# Nanobody changes against a *Thermodesulforhabdus* universal stress protein

A valine near the end of a helix distinguishes this site on the universal stress protein of *Thermodesulforhabdus norvegica*: the starting nanobody (VHH) both covers its side chain and hydrogen-bonds to its backbone. Beside it runs a second helix bearing arginines and hydrophobic residues. All structures and effects here come from comparing computed models, and none is measured.

Target sequence, possibly a single domain: MEDRILAVINGKELLRETLVRACEFAARTSAAVLVLVVLQEDSDCLLESEIRSRIEPLIDEQRLNGINVEYFIVWGDVRREVIRFIVEHNVNSVVWPFVENEEILSAAVQVQRVTGCRVEFVRSRMKQ

Starting nanobody: EVQLVESGGGLVQAGGSLRLSCVASGISLGNRMLAWYRQPPGNERDWVATIAFGGTTYADSVKGRFTVSRDNAKNTLYLQMNSLEPEDTATYYCWDIDEEIWGQGTLVTVSS

Predicted structure:
């Protein structure tokens, strides 16, 4: 059975880093990559359009490198939508952006608790 | 006030089967995401299974032996346990992911 790695995108912060990190894992393990963008219900169409314009070239680039990757956009609560996606798509591992937002970070903890998935955080590198 | 009440636990011989129930009140189980956990004697709670809209997922230790289902008309979540082993001995809890509440638990003892 093919392993499936989920990259969670909840906005523009760490979007590239999260997607690329998941694809780096997939390159080493021959896993498929699923990218799930979760937008809040009140997000405007400009945010959706901008996220699509950033994701599509990255996915095209990864596919040229031989990675099996596709993306999905959903609207709702990040915790609920990610759990649902994991269960419905038999996801094994999750790559999660380490943004300064307690709701987003606590959602990752809940995802681990109820799915058994491994969660890896992607961070910006800090310099002194 | 939301309550979850587990039942169906008991003593069973290894290799046997048992079905646990979790009845909800104060909420409709409908499209909710629900989980089963178990706590072996003297140990921490372990995740067993989760049910969502279009699927279920299971811990490796129970995959192929346990099945989660729900009956929305009875507002009840089920855990069908087959091929029970002594290592399955635990208090079993249902958990509503959205309300973050536990039931009281039901004890399952599997004898050799």
């Amino acid at each position: 059975m093919e392993d499936r790695i989920l990259a969670v995108i909840n906005g523009k912060e760490l979007l590239r880093e999260t997607l690329v990190r998941a694809c780096e894992f997939a390159a080493r393990t021959s896993a498929a990559v699923l990218v799930l963008v979760v937008l809040q219900e009140d997000s405007d169409c400009l945010l959706e359009s901008e996220i699509r314009s950033r994701i599509e070239p990255l996915i095209d680039e990864q596919r040229l490198n031989g990675i099996n990757v596709e993306y999905f956009i959903v609207w709702g609560d990040v915790r609920r939508e990610v759990i649902r996606f994991i269960v419905e798509h038999n996801v094994n591992s999750v790559v999660w952006p380490f943004v300064e937002n307690e709701e987003i970070l606590s959602a990752a903890v809940q995802v681990q608790r109820v799915t058994g998935c491994r969660v890896e955080f992607v961070r910006s590198r800090m310099k002194q | 006030e939301v309550q979850l009440v587990e039942s169906g636990g008991g003593l069973v011989q290894a290799g046997g089967s048992l079905r646990l129930s979790c009845v909800a009140s104060g909420i409709s189980l409908g499209n909710r995401m629900l989980a089963w956990y178990r706590q072996p004697p003297g140990n921490e709670r372990d995740w067993v299974a989760t049910i969502a809209f279009g699927g279920t997922t299971y811990a490796d230790s129970v995959k192929g032996r346990f099945t989660v289902s729900r009956d929305n008309a009875k507002n009840t979540l089920y855990l069908q346990m087959n091929s029970l082993e002594p290592e399955d001995t635990a208090t079993y809890y249902c958990w509503d992911i959205d309300e973050e509440i536990w039931g009281q638990g039901t004890l399952v003892t599997v004898s050799s």

Numbering is sequential along each chain, not by an antibody scheme. That valine is target V114, met by binder W47, T50, W95 and I97. Binder M33 lies across target R80, I83 and R84, while CDR2 reaches R84, V87 and E88. Each step changes the best design so far and is compared with it.

## Step 1: G55R

G55R, in CDR2, is predicted to diminish binding. The glycine only grazes target V87 and E88, and with arginine the nanobody has no reliable placement, so contacts cannot explain the loss. G55 stays.

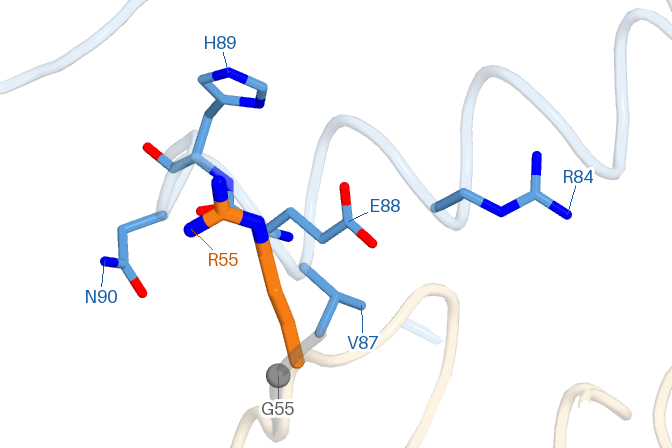
G55R is laid onto the earlier pose near target V87 and E88, with the old side chain gray, the new one orange and target residues blue. Only one of the repeated predictions is pictured each time, with dashes for its possible hydrogen bonds; the description keeps to bonds found in a majority of the models.

## Step 2: G55F

Phenylalanine at the same position is predicted to be neutral. Its ring rests against target V87 and E88, but binder G54 loses its backbone hydrogen bond to E88. Gain and loss may cancel, and the change is not kept.

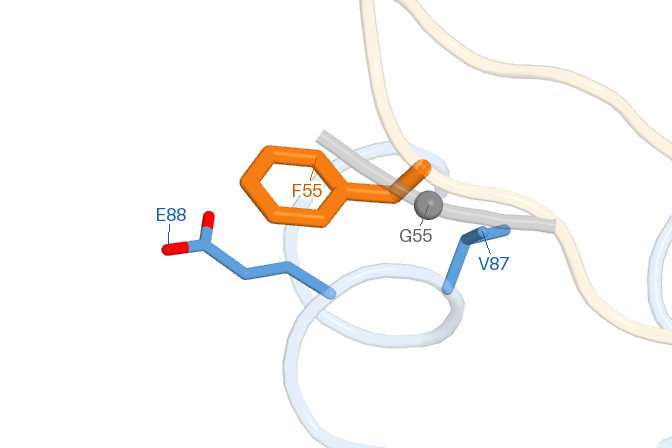
G55F is shown with target V87 and E88.

## Step 3: I97N

With I97N, in CDR3, the modelled interface deteriorates sharply. The isoleucine covers target V114 and hydrogen-bonds to R79 through its backbone. The asparagine variant has no dependable pose, but a polar amide is plausibly poor cover for a valine. I97 remains.

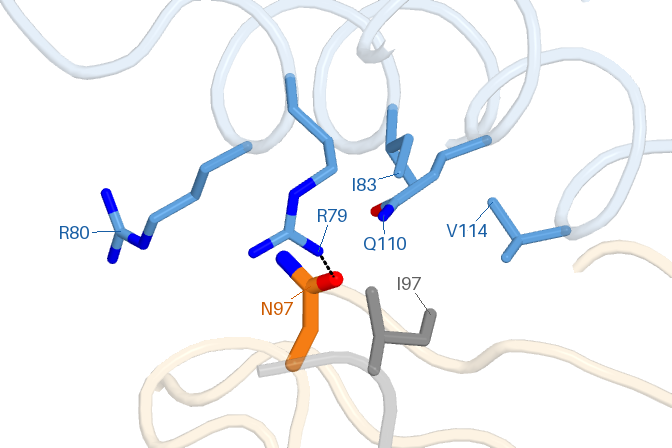
I97N is shown near target R79, I83 and V114.

## Step 4: F53P

F53P is predicted to boost binding and is carried forward. The CDR2 phenylalanine leans on target R84, whereas proline just brushes E88. The contacts do not account for the gain, though proline's restricted backbone may steady the loop.

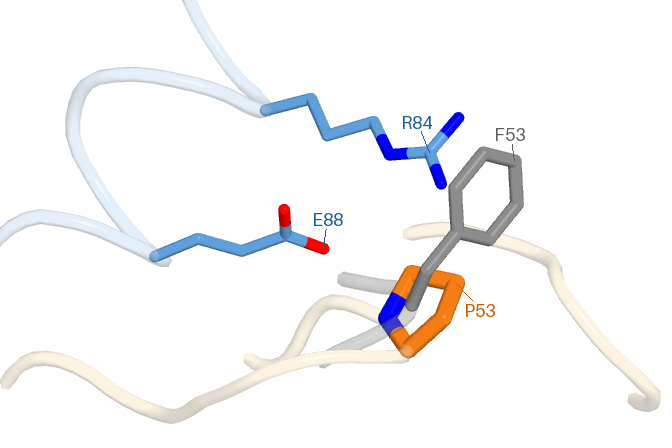
F53P is shown with target R84 and E88.

## Step 5: G55D

G55D is predicted to be strongly deleterious and is dropped. Aspartate presses against target V87, where glycine hardly reaches, and binder G54 loses its bond to E88. That bond also disappears with the neutral G55F, so a likelier cause is a carboxylate beside a hydrophobic valine and an acidic glutamate.

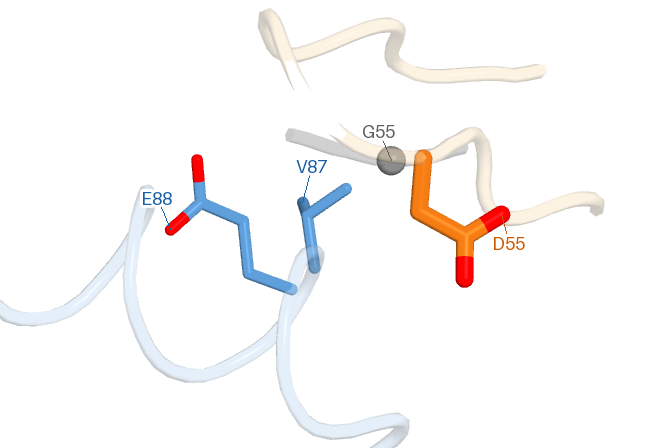
G55D is shown with target V87 and E88.

## Step 6: T57R

The modelled interface improves with T57R, which joins the best design so far. This CDR2 threonine touches only target V87. Arginine extends along I86, V87 and T115 and hydrogen-bonds to the backbones of V91 and T115. It probably fits because its long stem covers nonpolar surface while its tip donates to backbone oxygens.

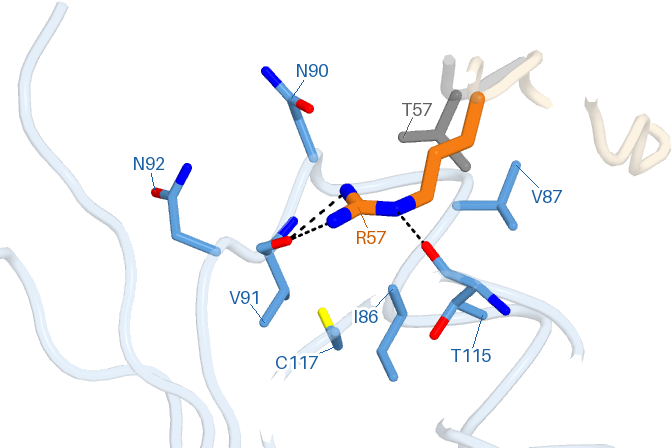
T57R is shown with target I86, V87, V91 and T115.

## Step 7: A52G

Removing a CDR2 methyl group through A52G is predicted to diminish binding greatly. Alanine sits against target V87, but glycine keeps no stable contact. Binder T50 also leaves V87, and G54 loses its bond to E88, suggesting that this small side chain helps seat the loop. The change is discarded.

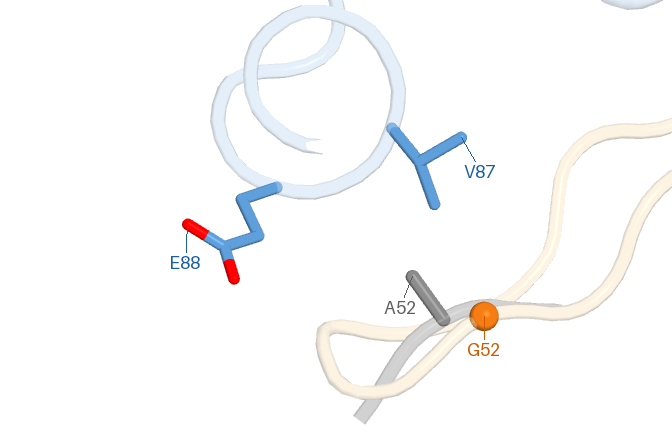
A52G is shown near target V87 and E88.

## Step 8: T50F

T50F, also in CDR2, is predicted to be highly deleterious. Threonine touches target V87 and hydrogen-bonds to the V114 backbone, while the variant finds no trustworthy pose. Phenylalanine lacks the hydroxyl and needs much more room, and either could matter. T50 is retained.

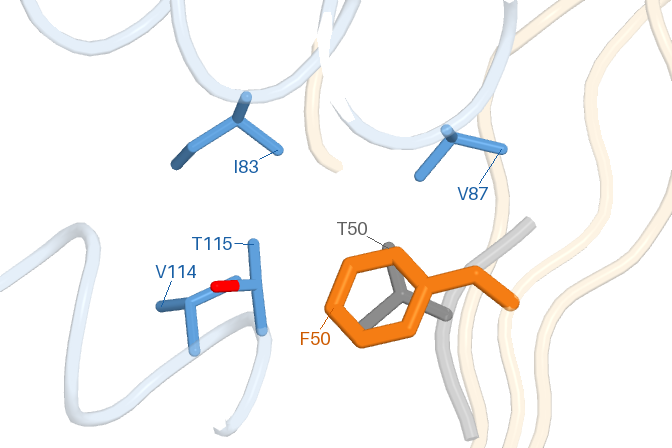
T50F is shown near target V87, V114 and T115.

## Step 9: A52V

A52V is predicted to be beneficial and is adopted. Valine keeps alanine's contact with target V87 and adds R84, although binder T50 loses touch with V87 and I97 with I83. The progression from glycine through alanine to valine suggests that this spot rewards compact hydrophobic bulk.

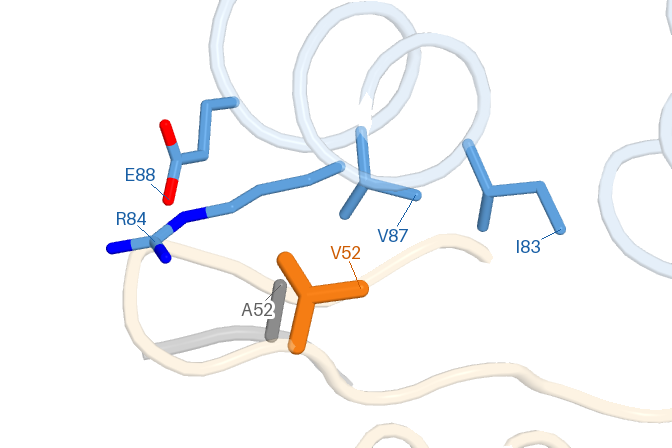
A52V is shown with target I83, R84, V87 and E88.

## Step 10: E100R

The modelled interface holds level with E100R, so it is not kept. The CDR3 glutamate skims target R79 and Q110. Arginine hydrogen-bonds to Q110 but brings positive charge close to R79, which may offset the bond.

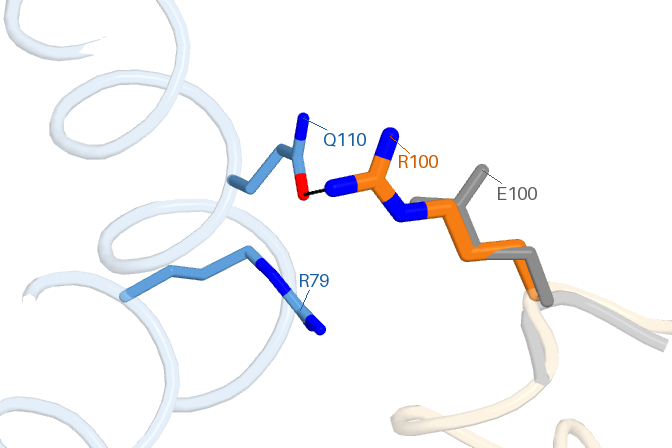
E100R is shown with target R79 and Q110.

## Step 11: G54L

G54L is predicted to leave binding about the same. Leucine preserves this CDR2 position's backbone hydrogen bond to target E88, and both it and binder V52 now lie against that glutamate. The bond evidently does not need glycine, but the added contact brings no clear benefit. G54 stays.

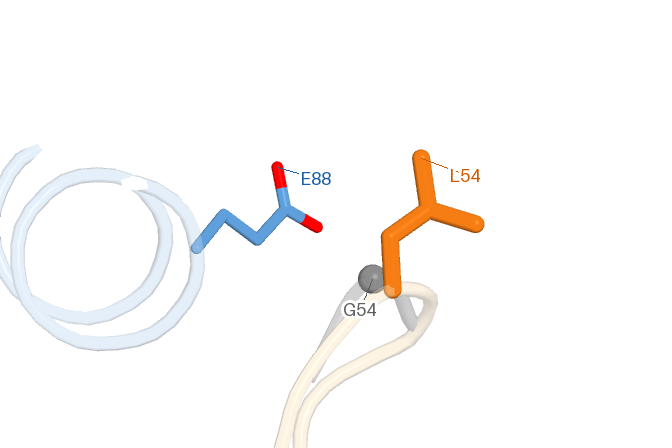
G54L is shown with target E88.

## Step 12: M33W

The modelled interface deteriorates severely with M33W, in CDR1, and methionine is kept. Both side chains meet target R80, I83 and R84. Binder D98 gains a salt bridge to R79, but V52 and P53 come away from R84, and G54 loses its bond to E88. The rigid indole probably displaces CDR2 where flexible methionine fits alongside it.

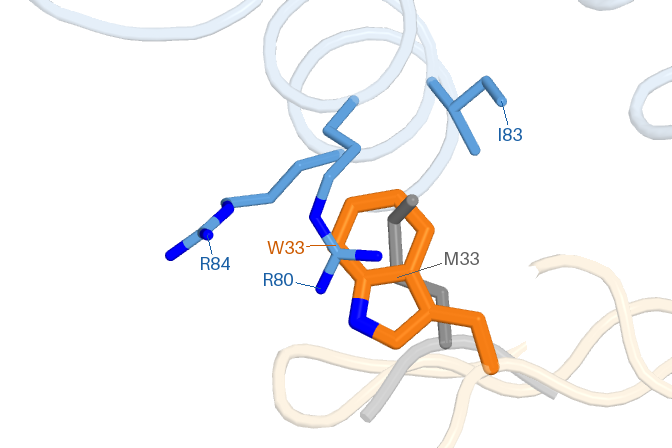
M33W is shown with target R80, I83 and R84.

## Step 13: T50F

Now alongside V52, T50F is again predicted to diminish binding greatly. The ring contacts target V87, V114 and T115, and binder R57 gains a hydrogen bond to the I86 backbone. However, threonine's bond to the V114 backbone disappears, binder W47 loses its bond and packing there, and Y37 loses its bond to the R113 backbone. The ring seems to pry the framework off the helix end, and it is set aside.

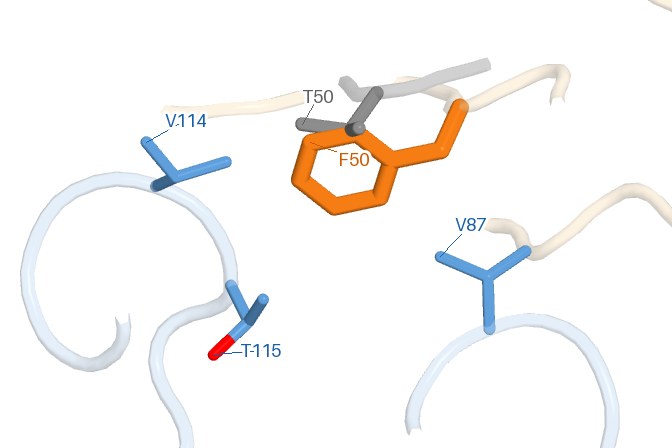
T50F is shown with target V87, V114 and T115.

## Step 14: E99D

Shortening a CDR3 acid with E99D is predicted to be neutral. Neither side chain holds a contact with the target, which probably explains the indifference, although binder V52 picks up target E88. E99 remains.

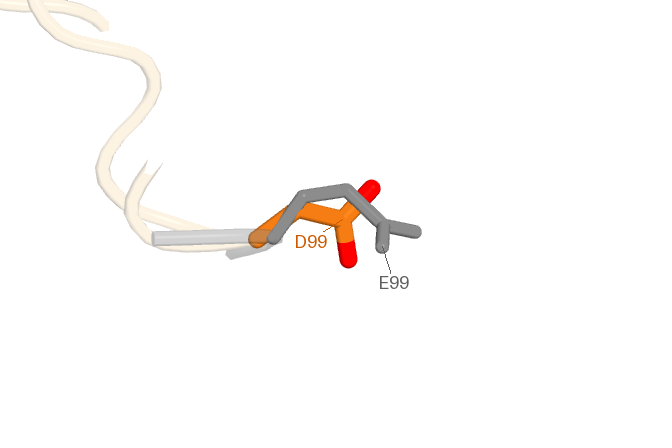
E99D is shown with no target residue close enough to draw.

## Step 15: N31L

N31L, in CDR1, leaves the modelled interface no better or worse and is passed over. Asparagine lightly touches target R80, while leucine has no lasting partner, so its hydrophobic surface appears unused. Binder V52 again reaches target E88.

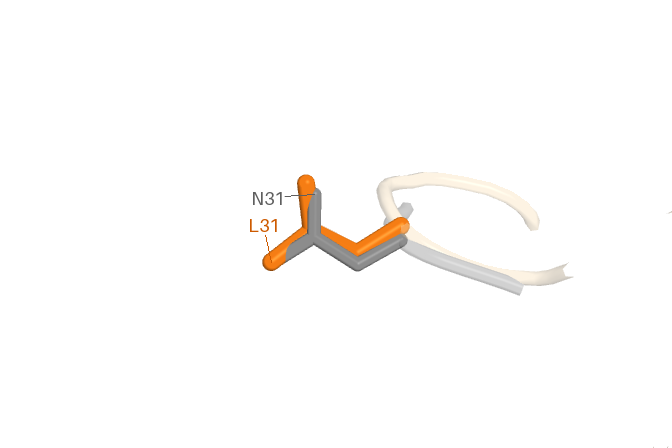
N31L is shown with no target residue near enough to draw.

## Step 16: N31D

N31D is also predicted to be neutral and is not adopted. The faint contact with target R80 becomes a hydrogen bond, but through the aspartate's backbone, with no salt bridge from its side chain. Position 31 seems too peripheral for either substitution to matter.

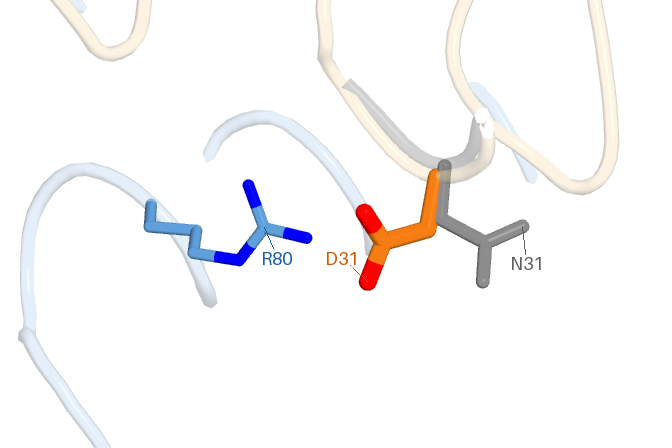
N31D is shown with target R80.

## The final design: A52V+F53P+T57R

The best design overall carries A52V+F53P+T57R, all in CDR2. It is predicted to bind far better than the start, with a confidently modelled interface in which binder P53 now rests against target R84.

Final sequence: EVQLVESGGGLVQAGGSLRLSCVASGISLGNRMLAWYRQPPGNERDWVATIVPGGTRYADSVKGRFTVSRDNAKNTLYLQMNSLEPEDTATYYCWDIDEEIWGQGTLVTVSS

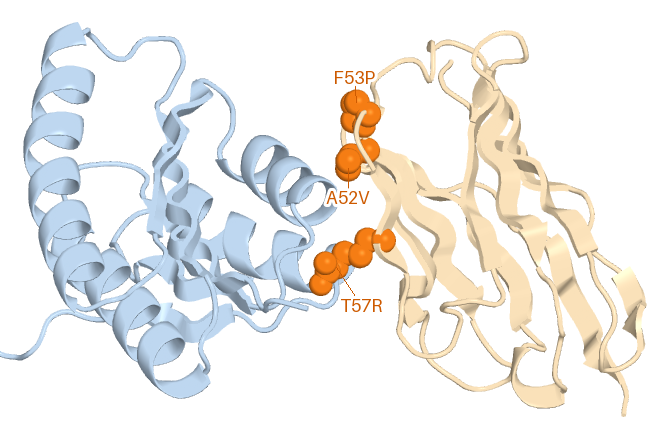
The final complex is shown with the target pale blue, the binder pale orange and the side chains from A52V+F53P+T57R as orange spheres.

## What this target wants

The predictions favor compact hydrophobic contact with target V87 and V114, together with hydrogen bonds to the nearby target backbone. On the binder, that means valine at 52, isoleucine at 97, a small hydroxyl side chain at 50 and a long hydrogen-bond donor, arginine, at 57. Proline suits 53, and flexible methionine suits 33, across target R80, I83 and R84. Framework Y37 and W47 bond to the backbone of target R113 and V114, and binder D98 pairs with target R80, though these three binder positions are not varied here.

The models argue against bulky rings at binder 33 and 50, glycine at 52, asparagine at 97 and either charge at 55. The changes tried at 31, 54, 99 and 100 offer no predicted gain. An added contact helps little on its own, and the predictions favor side chains that leave CDR2 and the framework seated against the two target helices.